# Design review: an antibody Fv against a DUF5680 domain-containing protein

The target was a DUF5680 domain-containing protein, and the sequence used may be only one domain of it. The binder was an antibody Fv, a paired VH and VL.

Target sequence: MSYKDLPKNVLAHFLNVANKSTYANKDAPKVESSRLKSEDYHFEKDGLIYHDTYFGVRDFIGEEIVYQDEKPSWGANYYGFILDEGIDEKEVYGFLRKALIQEYERSVPVRGPRKFVASDWEYRFSIDGDLVRFVGKEEILFNGKIVYRCFVHGGYIQ

Starting design: VH: EVQLVESGGGLVQPGGSLRLSCAASGFNIGDYYIHWVRQAPGKGLEWVASIYAKNGKTYYADSVKGRFTISADTSKNTAYLQMNSLRAEDTAVYYCARSPFLRAFARVLAYWGQGTLVTVSS VL: DIQMTQSPSSLSASVGDRVTITCRASQSIDNRLAWYQQKPGKAPKLLIYSASILRSGVPSRFSGSRSGTDFTLTISSLQPEDFATYYCQQTNSYPLTFGEGTKVEIK

Binder residues carry the prefix H: or L: for their chain; target residues carry none. Antibody numbering is sequential along each chain, not a standard antibody scheme.

The site combined strand residues (H42, E44, K45, L48, I49, H51 and Y67) with loop residues (P29 to S34, D46, G47 and E70). It was rich in acidic side chains, notably E32, E44 and E70, with greasy or aromatic surface between them.

In the starting model, CDR-H3 supplied much of the interface. H:R98 formed a salt bridge with E70 and H:R107 one with E32, while H:F101 lay against I49, Y67 and E70. H:F105 covered V31 and H42. On the light chain, L:R32 also paired with E32, L:Y49 hydrogen-bonded to H42 and E44, and L:S56 held the E44 to G47 stretch.

Nothing here was tested at the bench: the structures and the effects on binding were all computed. Each trial altered the working design, meaning the best one so far.

## Trial 1: L:S50D

This trial made one substitution in CDR-L2, L:S50D. Within the binder, the change was predicted to decrease affinity for the target, so the working design stayed as it was. L:S50 had made only slight contact with V31. The model could not place the aspartate variant reliably, so its new contacts are unknown. A plausible reason is that a negative charge suited poorly a spot beside a hydrophobic residue and near the acidic E32.

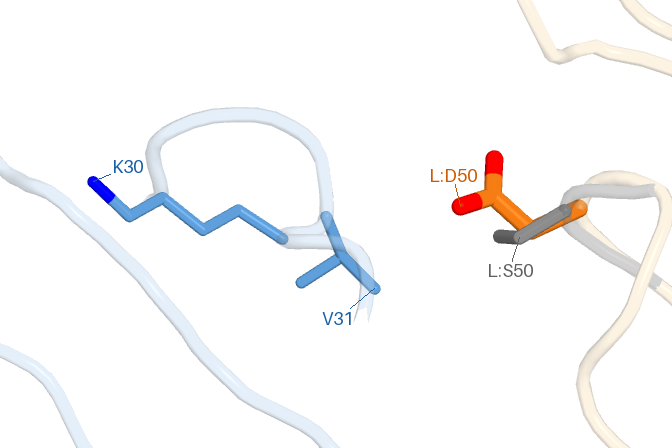
Close-up of L:S50D near K30 and V31, with the old side chain gray, the new one orange and the target blue. Here and below, any dashes link polar atoms that lie close in one sampled model; the discussion ignores those that don't recur across predictions.

## Trial 2: H:R98K, L:N31T and L:I53Y

Three substitutions went in together: H:R98K in CDR-H3, L:N31T in CDR-L1 and L:I53Y in CDR-L2. The variant looked like a much worse binder than the working design by prediction, and it was set aside. Before the change, H:R98 paired with E70, the L:N31 side chain hydrogen-bonded to the backbone of K30, and L:I53 rested on H42. No trustworthy pose came back for the triple variant. All three positions had been in use, but the loss cannot be assigned to any one of them.

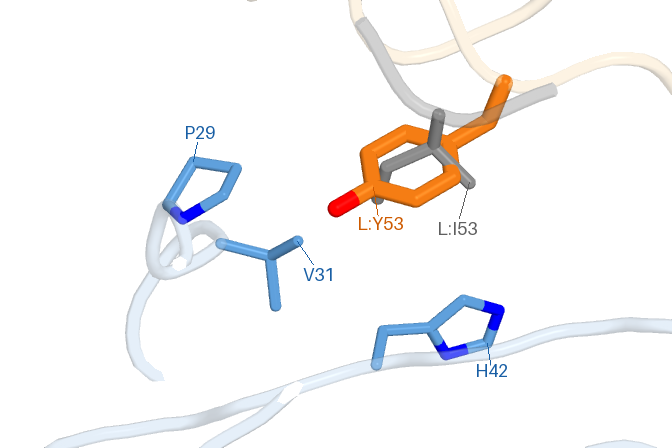
Close-up of L:I53Y, one of the three substitutions, near P29, V31 and H42.

## Trial 3: H:F101P

The single substitution was H:F101P, in CDR-H3. Our model estimated that it strongly diminished binding, and the working design was kept. H:F101 had been packed against I49, Y67 and E70. Proline is smaller and not aromatic, so it probably could not fill the same space, though the model offered no dependable pose to confirm this.

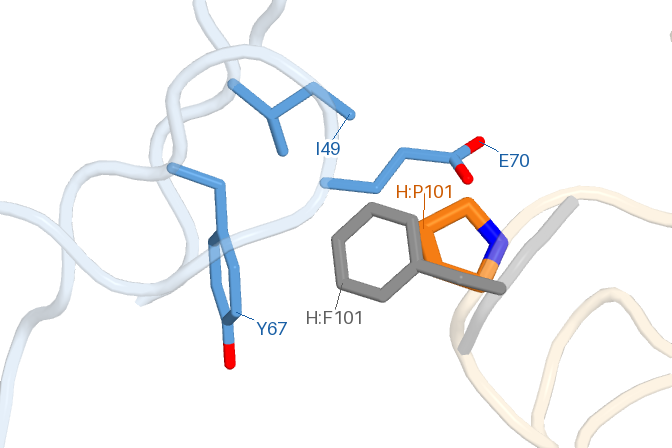
Close-up of H:F101P near I49, Y67 and E70.

## Trial 4: L:S50R

CDR-L2 was revisited with L:S50R. The sequence containing it was predicted to bind the target far more loosely, and it was not carried forward. The serine's only contact had been a slight one with V31, and the arginine variant again had no reliable pose. Aspartate had also been predicted to hurt here, so the sign of the charge does not explain both results. More likely, this spot tolerated neither a charge nor a bulkier side chain.

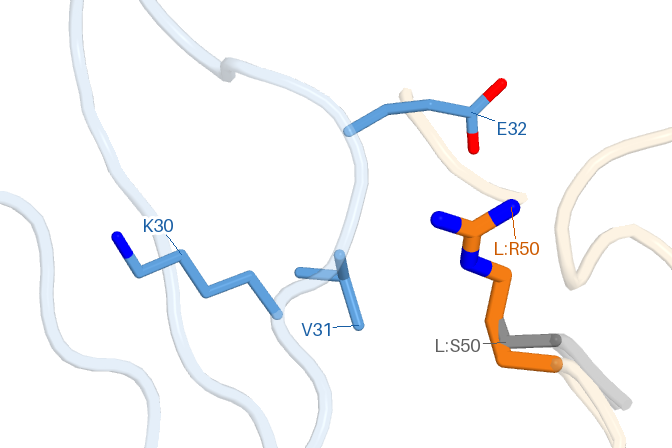
Close-up of L:S50R near K30, V31 and E32.

## Trial 5: H:P100H

One CDR-H3 residue changed, H:P100H. The substitution was predicted to improve binding, and it was carried forward. H:P100 had no steady contact with the target, while H:H100 came into light contact with H42 and I49. Elsewhere, H:L102 gained packing on Y67, H:A104 on S34 and L:R32 on E32. In exchange, L:Y49 lost its packing on E44 and L:S56 its hydrogen bond to the backbone of D46. The benefit may have come more from these shifts in neighboring residues than from the histidine's own weak contacts.

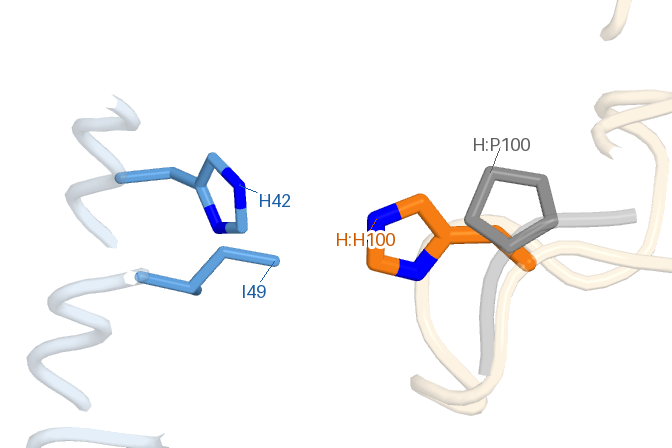
Close-up of H:P100H near H42 and I49.

## Trial 6: H:N28T

The substitution was H:N28T, in CDR-H1. Versus the working design, the variant was probably an equally good binder by prediction, so it was not adopted. Neither asparagine nor threonine made steady contact with the target. Swapping one small polar side chain for another away from the interface would be expected to matter little.

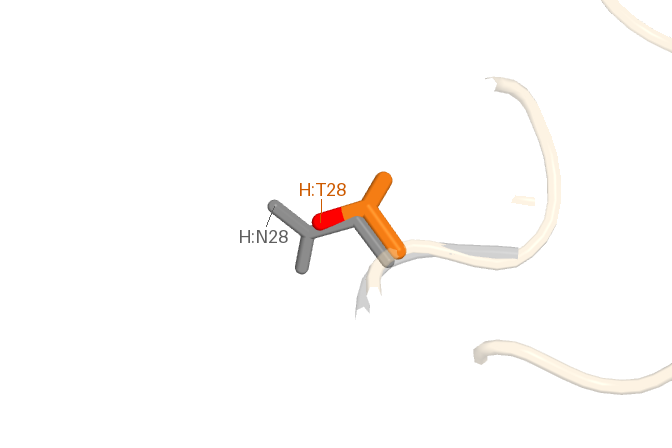
Close-up of H:N28T, with no target residue close enough to be drawn.

## Trial 7: H:Y111N

Near the end of CDR-H3, this trial made the substitution H:Y111N. Within the binder, the change was predicted to decrease affinity for the target, and the working design stood. H:Y111 had brushed against E70, and H:N111 lost even that. Asparagine is smaller and lacks the aromatic ring, which may account for the loss, although the original contact was slight.

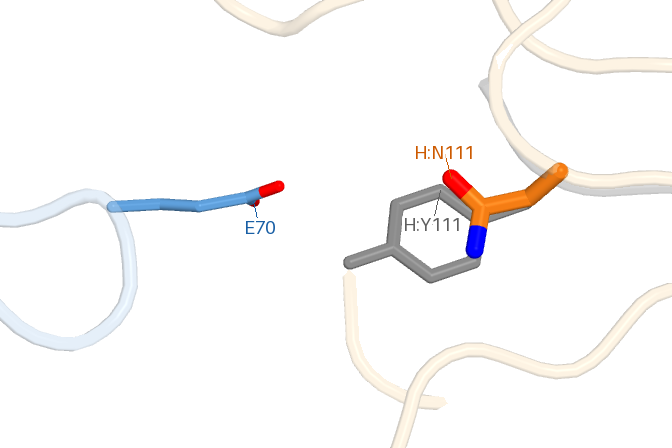
Close-up of H:Y111N near E70.

## Trial 8: H:R107Y

Here H:R107Y replaced a CDR-H3 arginine. The variant looked like neither a better nor a worse binder than the working design in the model, which was left unchanged. The salt bridge from H:R107 to E32 disappeared, as did the one from L:R32, and the tyrosine itself found no steady contact. However, H:F105 now packed on E32 and L:S50 hydrogen-bonded to it. These new contacts may have offset the lost charge pairing.

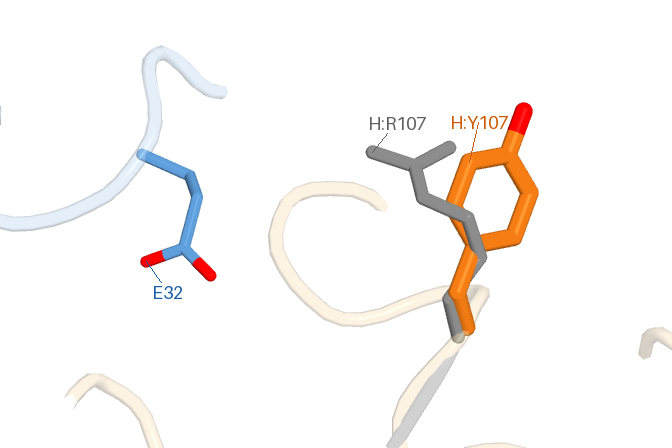
Close-up of H:R107Y near E32.

## Trial 9: H:F101Y, H:Y111I and L:L54A

Three substitutions were combined: H:F101Y and H:Y111I in CDR-H3, and L:L54A in CDR-L2. Our model estimated that together they greatly diminished binding, and none was kept. H:F101 had packed on I49, Y67 and E70, whereas H:Y111 and L:L54 had only grazed E70 and E44 respectively. With no dependable pose for the variant, the damage cannot be divided among the three. In particular, this was not a clean test of tyrosine at H:101.

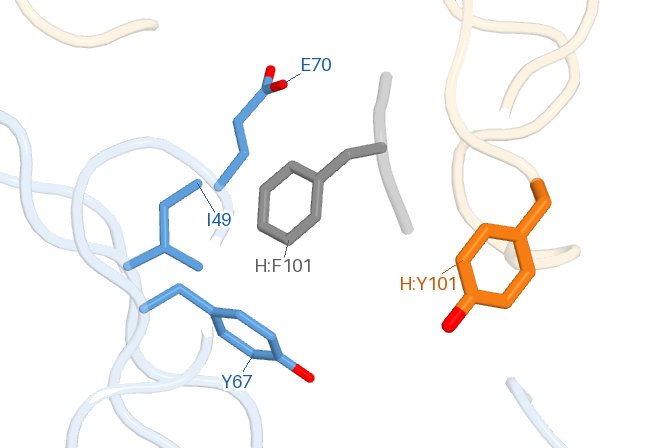
Close-up of H:F101Y near I49, Y67 and E70, with the variant laid onto the earlier design's pose.

## Trial 10: L:S56W

In CDR-L2, L:S56W exchanged a small side chain for a very large one. The sequence containing it was predicted to bind the target more loosely, so the serine remained. The binder's backbone at this position kept its hydrogen bond to E44. What went missing were the serine side chain's hydrogen bonds to E44 and to the backbone of G47. Tryptophan packed on D46 and G47 instead, and H:A104 lost its packing on E32. The added bulk probably did not repay the lost polar contacts.

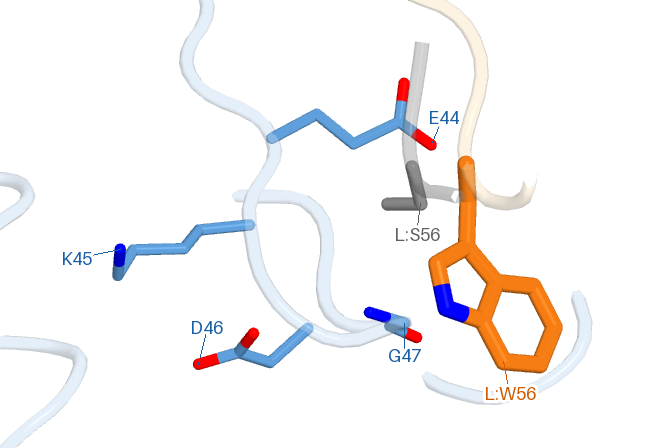
Close-up of L:S56W near E44, K45, D46 and G47.

## Trial 11: L:R55K

The substitution was L:R55K, also in CDR-L2. It was predicted to have no effect on binding, and the working design did not change. Arginine and lysine each made the same marginal contact with E44. Both are positively charged, which fits the flat result.

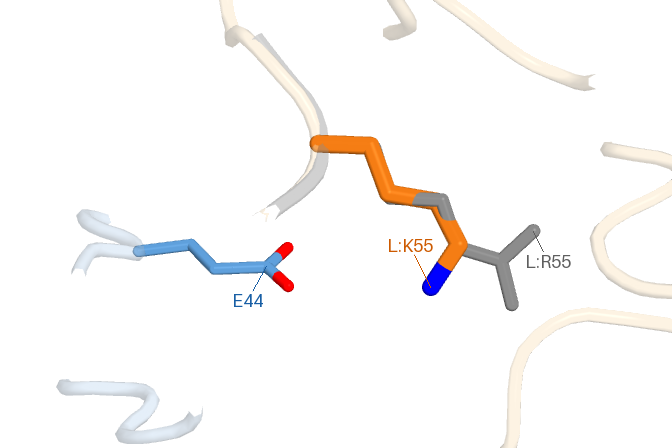
Close-up of L:R55K near E44.

## Trial 12: H:A104N

In CDR-H3, H:A104N put a polar side chain where alanine had been. Versus the working design, the variant was probably the stronger binder by prediction, and it became the new working design. The alanine had packed on E32 and S34. Asparagine preserved that packing, and its side chain added a hydrogen bond to the backbone of E32, the likeliest source of the gain.

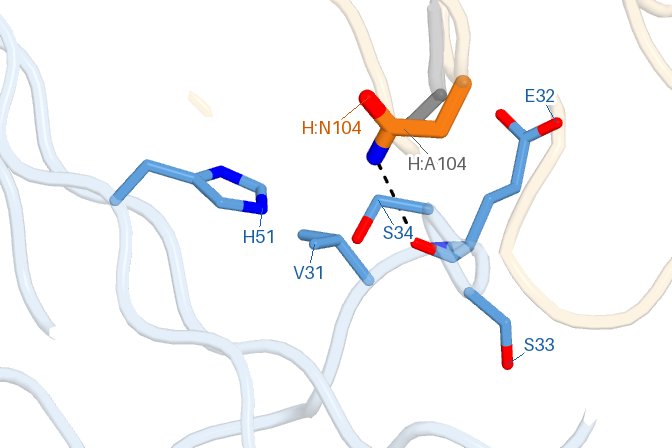
Close-up of H:A104N near V31, E32, S33, S34 and H51.

## Trial 13: H:Y32F, H:K54Y and L:R32N

Three substitutions entered together: H:Y32F in CDR-H1, H:K54Y in CDR-H2 and L:R32N in CDR-L1. Within the binder, the combined change was predicted to increase affinity for the target, and all three were carried forward. The contacts do not explain why. H:F32 gave up a hydrogen bond to E70 and kept only a slight touch, position H:54 had no steady contact before or after, and L:N32 lost the salt bridge and packing on E32. No single substitution can take the credit.

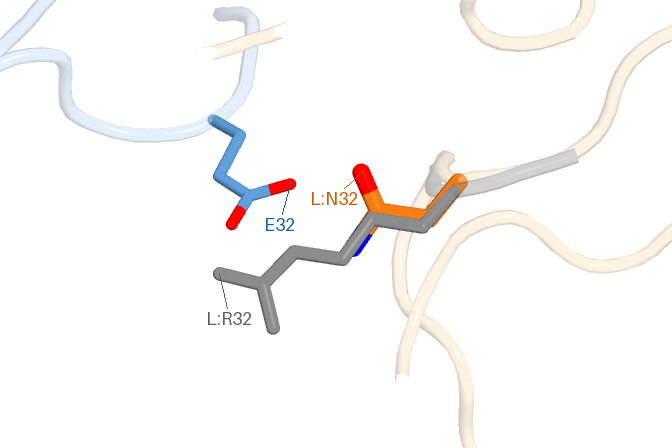
Close-up of L:R32N, one of the three substitutions, near E32.

## Trial 14: H:F32K, H:R107Y and H:Y111Q

This trial joined H:F32K in CDR-H1 with H:R107Y and H:Y111Q in CDR-H3. The variant looked like a worse binder than the working design in the model and was dropped. H:K32 and H:Q111 still only skimmed E70, while H:Y107 lost the salt bridge with E32. That lost bridge is not a sufficient explanation, since H:R107Y alone had been predicted neutral in an earlier background. The three effects remain unseparated.

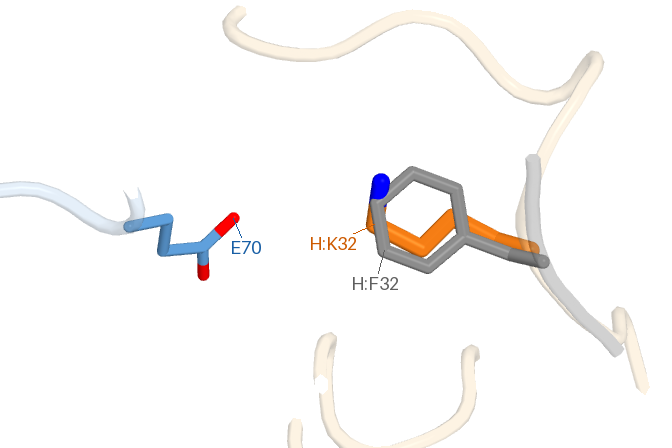
Close-up of H:F32K, one of the three substitutions, near E70.

## Trial 15: H:N104A

The substitution H:N104A restored the alanine at this CDR-H3 position. Our model estimated that it diminished binding, so asparagine stayed. Packing on E32 and S34 survived, but the side-chain hydrogen bond to the backbone of E32 was gone. This mirrored the earlier H:A104N result and strengthened the inference that the hydrogen bond was useful.

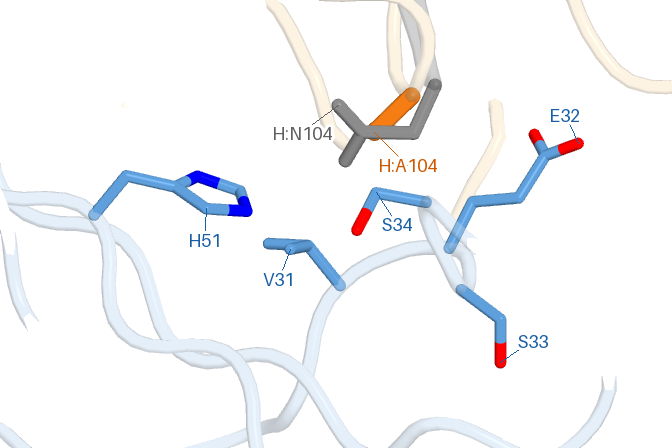
Close-up of H:N104A near V31, E32, S33, S34 and H51.

## Trial 16: H:R107P

The last substitution was H:R107P, in CDR-H3. The sequence containing it was predicted to bind the target more loosely, and it was not adopted. The salt bridge with E32 was lost and proline made no steady contact in its place. Because tyrosine had lost the same bridge without a predicted penalty, proline's rigidity may have added to the harm, though the two were tried in different backgrounds.

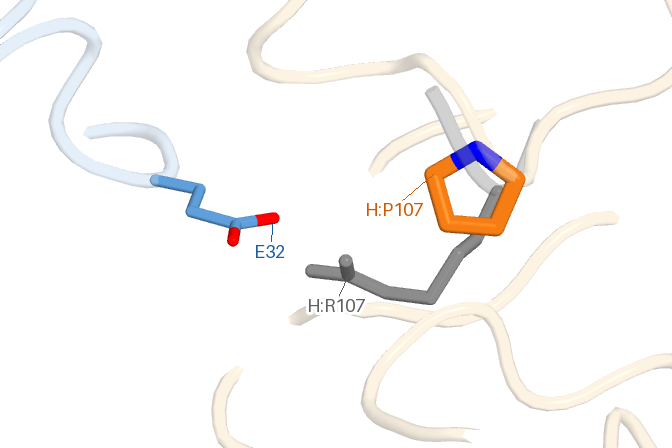
Close-up of H:R107P near E32.

## The final design

The best design overall was the one reached in trial 13. It combined H:P100H, H:A104N, H:Y32F, H:K54Y and L:R32N, and was predicted to be a far better binder than the start, with a confidently modelled interface.

Final design: VH: EVQLVESGGGLVQPGGSLRLSCAASGFNIGDFYIHWVRQAPGKGLEWVASIYAYNGKTYYADSVKGRFTISADTSKNTAYLQMNSLRAEDTAVYYCARSHFLRNFARVLAYWGQGTLVTVSS VL: DIQMTQSPSSLSASVGDRVTITCRASQSIDNNLAWYQQKPGKAPKLLIYSASILRSGVPSRFSGSRSGTDFTLTISSLQPEDFATYYCQQTNSYPLTFGEGTKVEIK

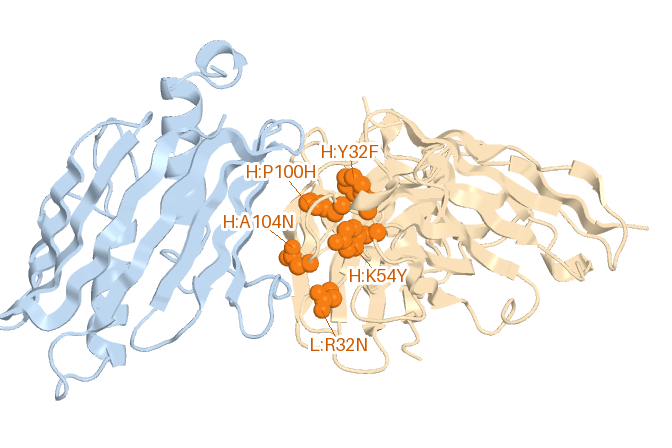
The whole final complex, with the target pale blue, the binder pale orange and the side chains that differ from the start as orange spheres.

## What this target wants from a binder

The predictions favor a CDR-H3 that meets both greasy and acidic surface. Position H:101 wants a phenylalanine against I49, Y67 and E70; proline was strongly disfavored, and tyrosine was tried only in company. H:F105 on V31 and H42, and H:L102 on H51 and Y67, complete the hydrophobic contact, though neither was varied.

At H:104, the predictions favor asparagine, small enough to pack on E32 and S34 and able to hydrogen-bond to the E32 backbone. This is the best-supported lesson, having been tested in both directions. Histidine is favored over proline at H:100, and tyrosine over asparagine at H:111.

Charge needs more caution. H:R98 pairs with E70, but its lysine replacement was never isolated. H:R107 pairs with E32, yet tyrosine alone was neutral there, so the safer advice is to avoid proline. The set H:F32, H:Y54 and L:N32 is favored only as a group.

On the light chain, a small, uncharged serine is favored at both L:50 and L:56: avoid aspartate or arginine at the first and tryptophan at the second. L:R55 can become lysine at no predicted cost. L:N31, L:Y49 and L:I53 contact K30, H42 and E44 in the final model and are sensible to keep, although no trial tested any of them alone.